Nanobody variants against a nuclease A inhibitor-like protein

The surface this nanobody covers is a stretch of strands and loops, with hydrophobic side chains set among polar and acidic ones. It belongs to a nuclease A inhibitor-like protein from the Terrabacteria group.

Target sequence: MTYTVQILDETTARPQPVHALSLEFETETLSVQELIRRRVYEECLEFNAGAQERFRGLVIPEGMERELGSPALRRDRRVDWETQFAKATEAFQRNGIIVLVGDRQAEALDETVTLRLGERLEVTFIRLVPLVGG

Starting binder sequence: QGQLVESGGGLVQPGGSLRLSCADAGDTSNTLLMAWYRQAPGKERELVARILPRDITQYADFVKGRFTISRDNAKSTLYLQMNSLKPEDTAMYYCARFSRDRETGRLGFYWGQGTRVTVSA

This is the structural model for those sequences.
């Protein structure tokens, strides 16, 4: 028995949600932290398995940003999901990313998300535009 | 939805202070954040400060320490206290609300018309 969660991504610079991926869970409940972990793990796995020139995950990997003078520079770079997960949780805790579970904002990593059979819950990750110098 | 209406702008000498207000007559129940932006002549609009749930505030480096964002939820009003004003602060200041549209369910920015701030001797 599986529960489906639709992951949507959005930025305040261009507030237009984009479907990022779908996740399947075998439990009725999970933490916000586990939700972040799963989306980050899957997006890293997908990137590492593909030949894509750009990483389209929740947070930009270190080094990739420094080498993005050309979209092709990082073709052979693998992305470490544990590093990305740590960065994502840090960004969430510093309010650089807002997580909406349906209509409700998640406020803490240990907050519980309840899944319902037969419904496709939408979880939206909103990346806030960085402030200048911050 | 409602309309955001800024006020409190004007002409002030360097080192002076102004308090901007933004009245939000709309339904604010689905508001995720509110912010102040500014746009100087010939420049792109830039984020000045924003206020998140539980009154968490964040500021651009160029204004940190001089400006304070706050809100009064009972009056549905956002404020920007601007101290130690500099000529570089001369701009049109815009209030913004990032919230869910009641009709479509989509997130988006709602903008005011702006209030002008001029800092000159």
């Amino acid at each position: 028995m599986t529960y489906t969660v639709q992951i949507l991504d959005e930025t305040t610079a261009r507030p237009q949600p984009v479907h990022a991926l779908s996740l399947e869970f075998e439990t009725e409940t999970l933490s916000v932290q586990e939700l972040i972990r799963r989306r980050v793990y899957e997006e890293c796995l997908e990137f590492n398995a593909g030949a894509q020139e750009r990483f389209r995950g929740l947070v930009i990997p270190e080094g990739m940003e420094r080498e993005l003078g050309s979209p092709a520079l990082r073709r052979d770079r693998r992305v470490d999901w544990e590093t990305q997960f740590a960065k994502a949780t840090e960004a969430f805790q510093r309010n650089g990313i807002i997580v909406l579970v349906g209509d409700r904002q998640a406020e803490a990593l240990d907050e519980t998300v309840t899944l319902r059979l037969g419904e496709r819950l939408e979880v939206t990750f909103i990346r806030l535009v960085p402030l200048v110098g911050g | 939805q409602g309309q955001l209406v800024e006020s409190g702008g004007g002409l002030v000498q360097p080192g002076g202070s102004l308090r901007l207000s933004c009245a939000d007559a709309g339904d604010t129940s689905n508001t995720l954040l509110m912010a102040w932006y500014r746009q100087a002549p010939g420049k792109e609009r830039e984020l000045v400060a924003r206020i998140l749930p539980r009154d968490i505030t964040q500021y651009a480096d160029f204004v940190k320490g001089r400006f304070t964002i706050s809100r009064d939820n009972a009056k549905s009003t956002l404020y920007l206290q601007m101290n130690s004003l500099k000529p570089e602060d001369t701009a049109m200041y815009y209030c913004a609300r990032f919230s869910r549209d009641r009709e479509t369910g989509r997130l988006g920015f709602y903008w005011g018309q702006g209030t002008r701030v001029t800092v000159s001797a």

Every structure and outcome here is computed, and none comes from a laboratory measurement. Numbering is sequential along each chain, without an antibody scheme. Each variant is made from the incumbent, the best design so far, and compared with it.

Q: Is the nanobody predicted to bind the target better with G105R?

A: Yes, better. The binder's Gly105, in the CDR3 loop, has no side chain and makes no lasting contact. Arginine reaches the target's Asp103 and forms a salt bridge. Pairing a long, positive side chain with an acidic loop residue probably accounts for the gain, and this variant becomes the incumbent.

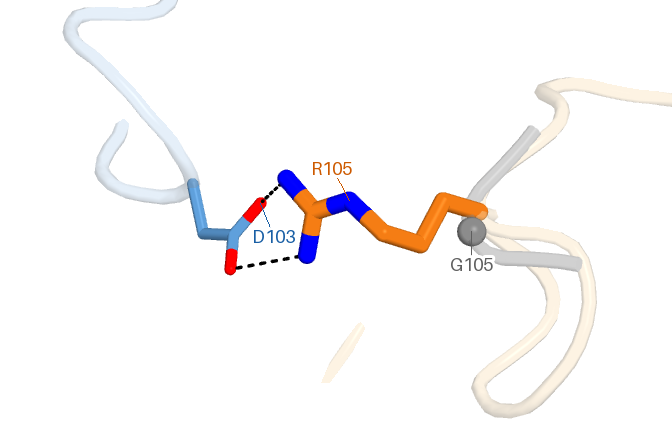
G105R beside the target's Asp103, with the old residue in gray, the new one in orange and the target in blue. Each close-up shows one of several predicted models, with close polar atoms joined by dashes; only those that persist from model to model count as bonds in the text.

Q: Is the Q58S variant predicted to strengthen or weaken binding?

A: It is predicted to weaken it greatly. The binder's Gln58, in CDR2, hydrogen-bonds to the backbone of the target's Arg94 and rests against its Leu131. Serine loses the bond and only grazes Leu131, while the binder's Pro53 parts from the target's Gln105. Serine is polar too, but seems too short for the job. Glutamine stays.

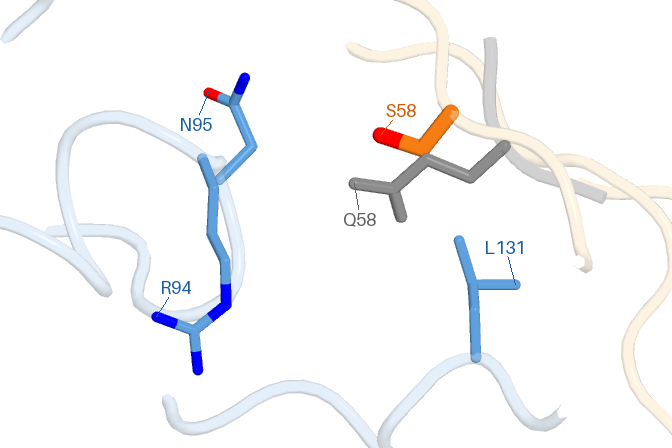
Q58S with the target's Arg94, Asn95 and Leu131.

Q: Does L33T improve predicted binding?

A: No, it makes it much worse. In the incumbent, CDR1's Leu33 lies against the target's Leu128. With threonine, the binder cannot be placed reliably, so there are no new contacts to read. A shorter, partly polar side chain probably covers the target's leucine poorly.

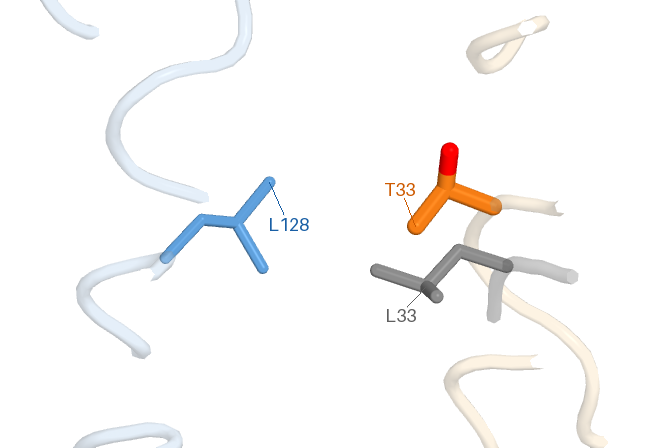
L33T with the target's Leu128.

Q: Is the nanobody expected to bind better with L52G?

A: No, worse. The binder's Leu52, in CDR2, sits against the target's Asn95 and Leu128, whereas glycine only brushes Asn95. The binder's Arg50 also loses its hold on the target's Val129 backbone and Leu131, and its Pro53 leaves the target's Gln105. Leucine thus appears both to fill space and to steady its neighbours.

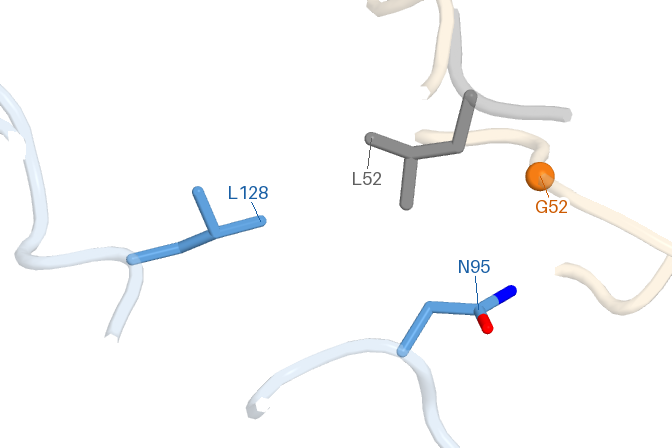
L52G with the target's Asn95 and Leu128.

Q: Is the Q58N variant predicted to strengthen or weaken binding?

A: It is predicted to weaken it sharply. Asparagine keeps the amide of the binder's Gln58 on a chain one carbon shorter, yet no dependable arrangement of the complex emerges. Together with the serine result, this suggests that reaching the target's Arg94 backbone and Leu131 takes glutamine's full length.

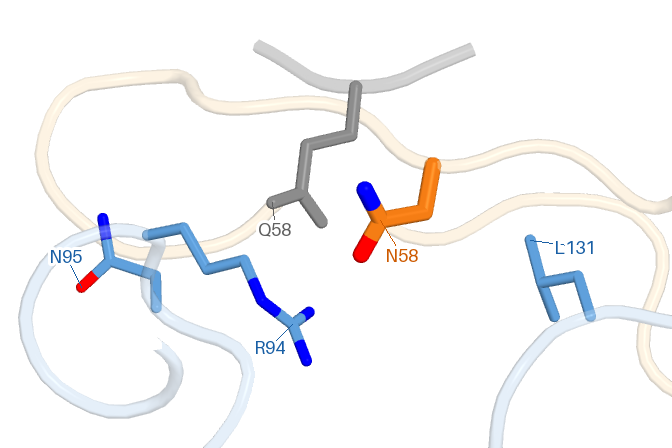
Q58N with the target's Arg94, Asn95 and Leu131.

Q: Does F109D improve modelled binding?

A: Yes. The binder's Phe109, in CDR3, leans on the target's Thr12, while aspartate finds no steady partner. Elsewhere, the binder's Leu32 moves from the target's Leu100 to its Ile98 and Ile126, and the binder's Arg100 settles against Leu100. The binder's Leu107 gives up its packing with the target's Glu10 and Ile126. Removing the ring may let the loops reseat, though the contacts do not clearly explain the gain. The incumbent now carries G105R/F109D.

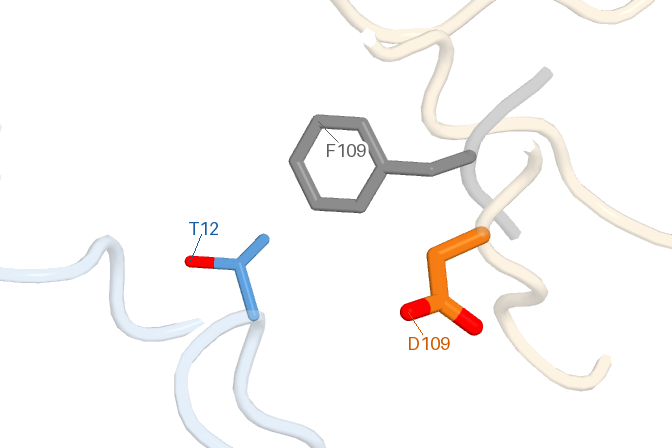
F109D with the target's Thr12.

Q: Is the nanobody predicted to bind better with R105K?

A: No, about the same. In this incumbent, Arg105 forms salt bridges with the target's Asp103 and Glu122. Lysine keeps only the link to Asp103, at no evident cost. A flexible positive side chain near these acids seems to matter more than the exact pairing. Arginine is retained.

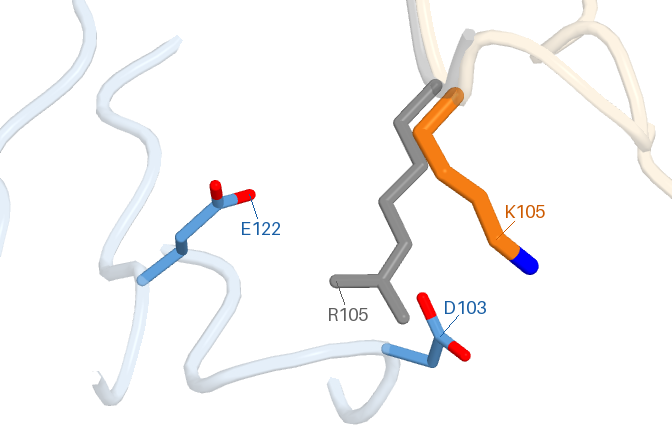
R105K with the target's Asp103 and Glu122.

Q: Is the L33D variant predicted to strengthen or weaken binding?

A: It is predicted to weaken it severely. The binder's Leu33 gives the target's Leu128 a hydrophobic partner, and with aspartate the binder's position becomes uncertain. Burying a carboxylate against leucine would strip away its water without supplying a countercharge. As with threonine, the likely problem is polarity at a nonpolar spot.

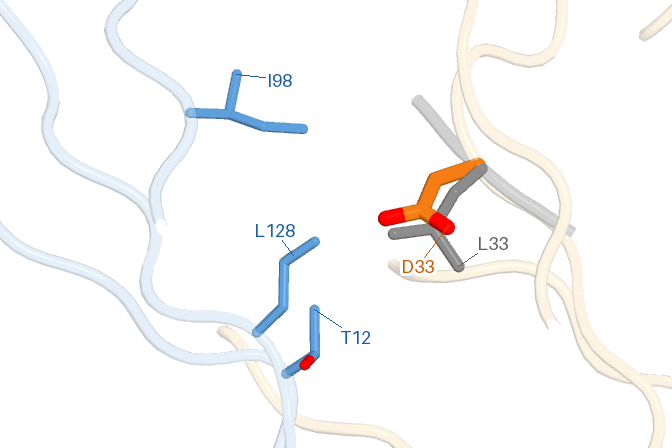
L33D laid onto the incumbent's pose, with the target's Thr12, Ile98 and Leu128.

Q: Does L52Y improve predicted binding?

A: No, it makes it far worse. The binder's Leu52 fits against the target's Asn95 and Leu128, but the tyrosine variant yields no trustworthy complex. Its larger, rigid ring may not fit there. Since glycine also does worse, the site appears to suit a hydrophobic side chain of middling size.

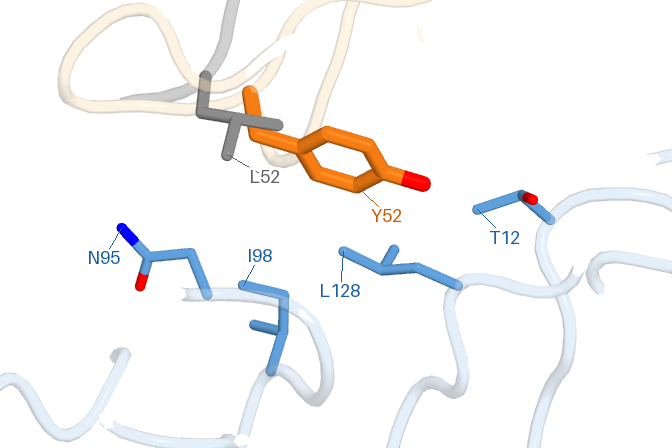
L52Y with the target's Thr12, Asn95, Ile98 and Leu128.

Q: Is the nanobody expected to bind better with L107Y?

A: No, much worse. In the incumbent, CDR3's Leu107 hydrogen-bonds through its backbone to the target's Glu10 and rests on its Thr12. With tyrosine, how the chains meet is left unresolved. Tyrosine has the same backbone groups, so the trouble presumably comes from its ring, which could push the loop off the target's strand.

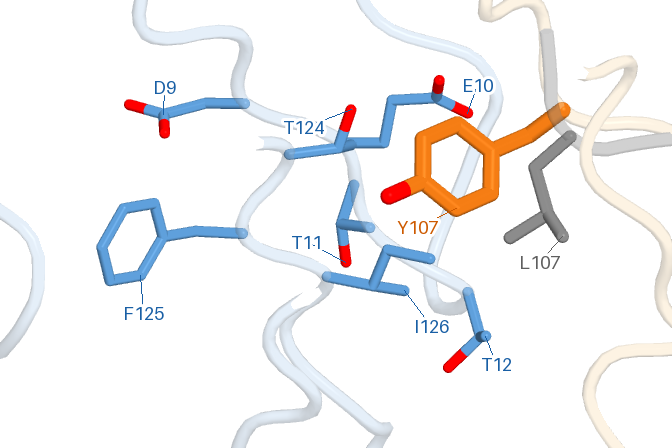
L107Y laid onto the incumbent's pose, with target residues including Glu10, Thr12, Thr124 and Ile126.

Q: Is the R105Y variant predicted to strengthen or weaken binding?

A: It is predicted to weaken it greatly. The replacement removes the charge that pairs the binder's Arg105 with the target's Asp103 and Glu122, and no convincing docking remains. Given that lysine is tolerated, losing the charge probably matters, and a bulky ring among the acids may add to the cost.

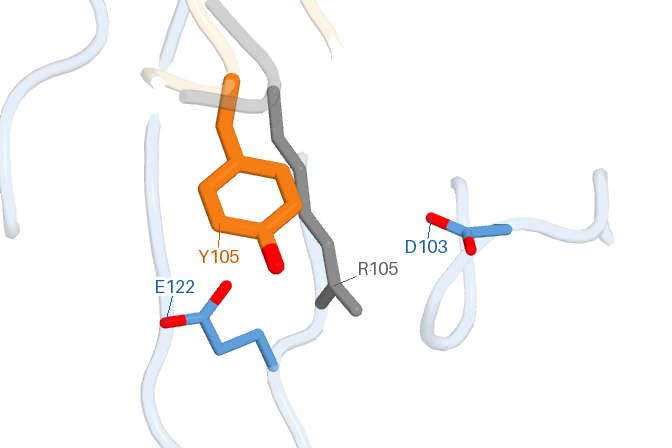
R105Y with the target's Asp103 and Glu122.

Q: Does P53K improve modelled binding?

A: Yes. The binder's Pro53, in CDR2, touches the target's Gln105. Lysine instead lies along the target's Glu107 and forms a salt bridge with it, while the binder's Arg54 stops packing there. The binder's Leu32 also returns from the target's Ile98 and Ile126 to its Leu100. The gain plausibly comes from a longer side chain reaching Glu107, though this replacement does not separate charge from packing or from the removal of proline. The incumbent becomes P53K/G105R/F109D.

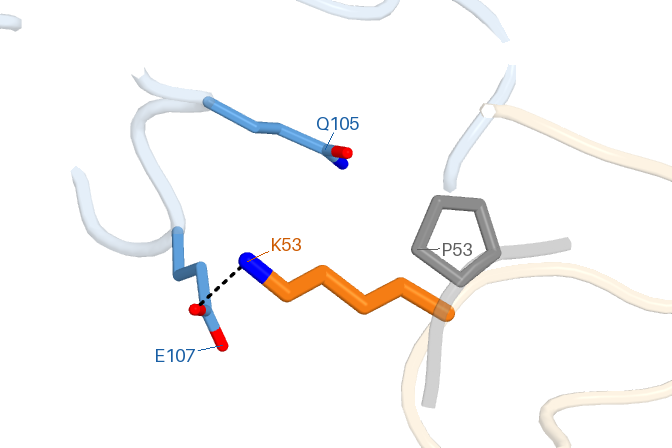
P53K with the target's Gln105 and Glu107.

Q: Is the nanobody predicted to bind better with R50N?

A: No, far worse. The binder's Arg50, in CDR2, stretches across the target's Leu128 and Leu131 and hydrogen-bonds to its Val129 backbone. Asparagine bonds instead to the target's Arg94 backbone and Asn95, and the binder shifts. Among other changes, its framework Tyr37 meets the target's Pro130, while its Leu47 leaves the target's Leu131. The new contacts apparently cannot make up for arginine's grip on this loop.

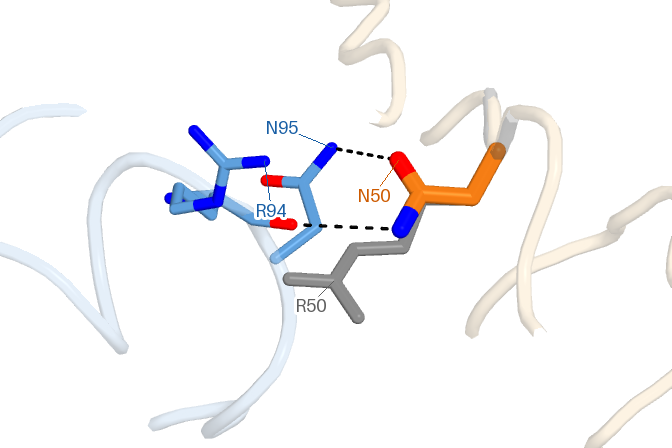
R50N with the target's Arg94 and Asn95, the incumbent laid onto the variant's pose.

Q: Is the R50K variant predicted to strengthen or weaken binding?

A: It is predicted to weaken it sharply. Lysine preserves the charge of the binder's Arg50, but the binder finds no well-defined seat. Arginine's partners on the target are leucines and the Val129 backbone, none of them charged. Its reach and its flat, hydrogen-bonding guanidinium group are therefore likely to be what counts.

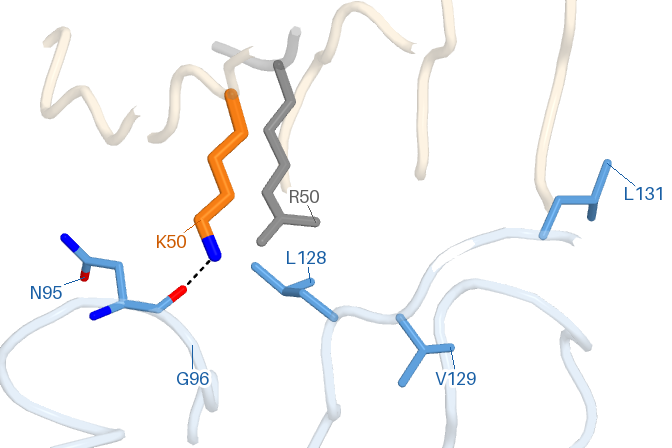
R50K with the target's Asn95, Gly96, Leu128, Val129 and Leu131.

Q: Does N30R improve predicted binding?

A: No, it is roughly neutral. The binder's Asn30, in CDR1, has no regular partner, and arginine adds a salt bridge to the target's Asp103. That acid is already paired with the binder's Arg100, so another positive charge may have little to add. The incumbent keeps asparagine.

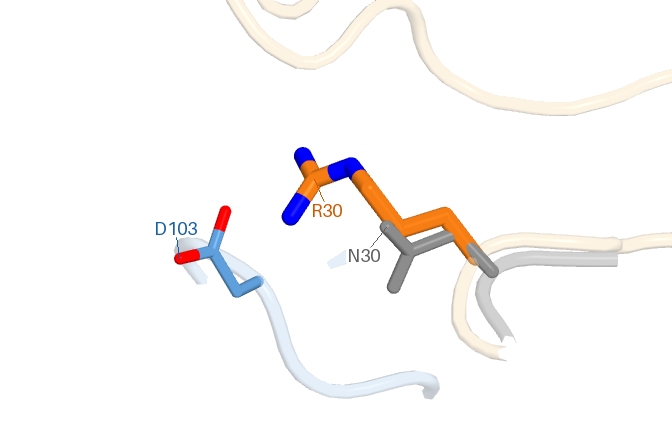
N30R with the target's Asp103.

Q: Is the nanobody expected to bind better with R50P?

A: No, much worse. The modelled complex is too uncertain to interpret. Proline has neither the length of the binder's Arg50 to span the target's Leu128 and Leu131 nor a hydrogen-bond donor for its Val129 backbone. Its ring may also distort the binder's own backbone.

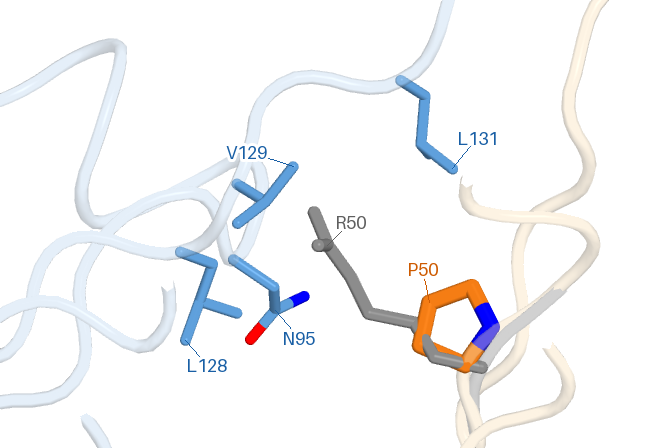
R50P laid onto the incumbent's pose, with the target's Asn95, Leu128, Val129 and Leu131.

Q: Is the K53Y variant predicted to strengthen or weaken binding?

A: Neither; predicted binding stays about the same. Tyrosine gives up the salt bridge of the binder's Lys53 but lies against the target's Gln105 and Glu107. Meanwhile, the binder's Arg106 gains salt bridges to the target's Glu10 and Glu122. Packing against Glu107 may be enough, or those new pairings may offset the loss. Lysine stays.

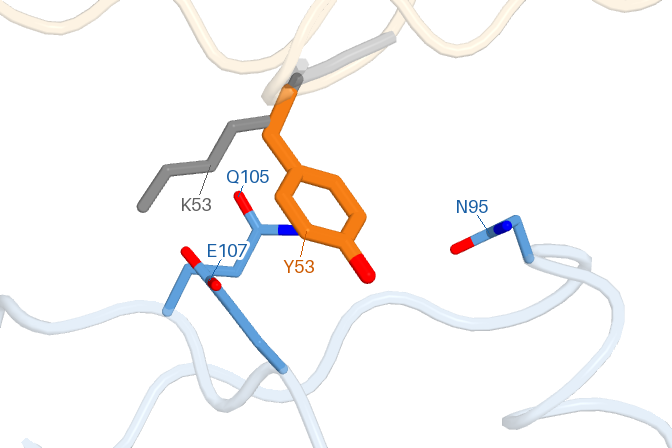
K53Y with the target's Asn95, Gln105 and Glu107.

The best design overall is P53K/G105R/F109D, which is predicted to bind far better than the starting nanobody and has a confidently modelled interface.

Final binder sequence: QGQLVESGGGLVQPGGSLRLSCADAGDTSNTLLMAWYRQAPGKERELVARILKRDITQYADFVKGRFTISRDNAKSTLYLQMNSLKPEDTAMYYCARFSRDRETRRLGDYWGQGTRVTVSA

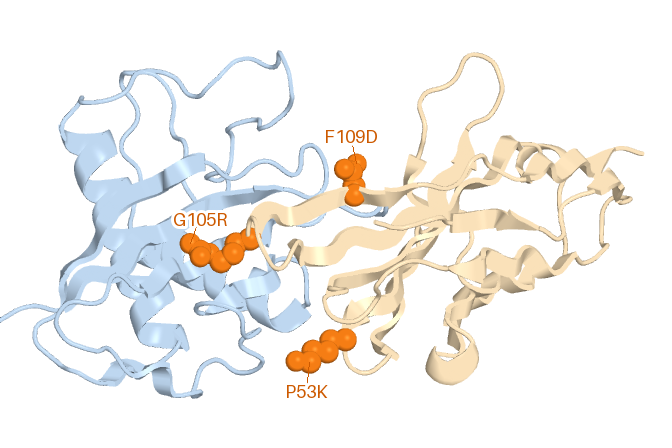
The whole final complex, with the target in pale blue, the binder in pale orange and the side chains of P53K/G105R/F109D as orange spheres.

Q: What does this target want from a binder?

A: The predictions favor a close fit around the target's Arg94, Asn95 and the loop from Leu128 to Leu131. On the binder, that means hydrophobic leucines at 33 and 52, arginine at 50 and glutamine at 58, the last two combining packing with hydrogen bonds to the target's backbone. Leucine is also preferred to tyrosine at binder position 107, beside the target's Glu10 and Thr12.

The target's acidic residues allow more choice. The predictions favor arginine or lysine at binder position 105, near the target's Asp103 and Glu122, and a side chain at binder position 53 that reaches the target's Glu107, whether lysine or tyrosine. They also prefer aspartate to phenylalanine at binder position 109, for unclear reasons, while an extra salt bridge from position 30 brings no evident benefit.

The binder replacements to avoid, on these predictions, are small polar residues at 33, shorter side chains at 58, glycine at 52, tyrosine at 52, 105 or 107, and asparagine, proline or even lysine at 50.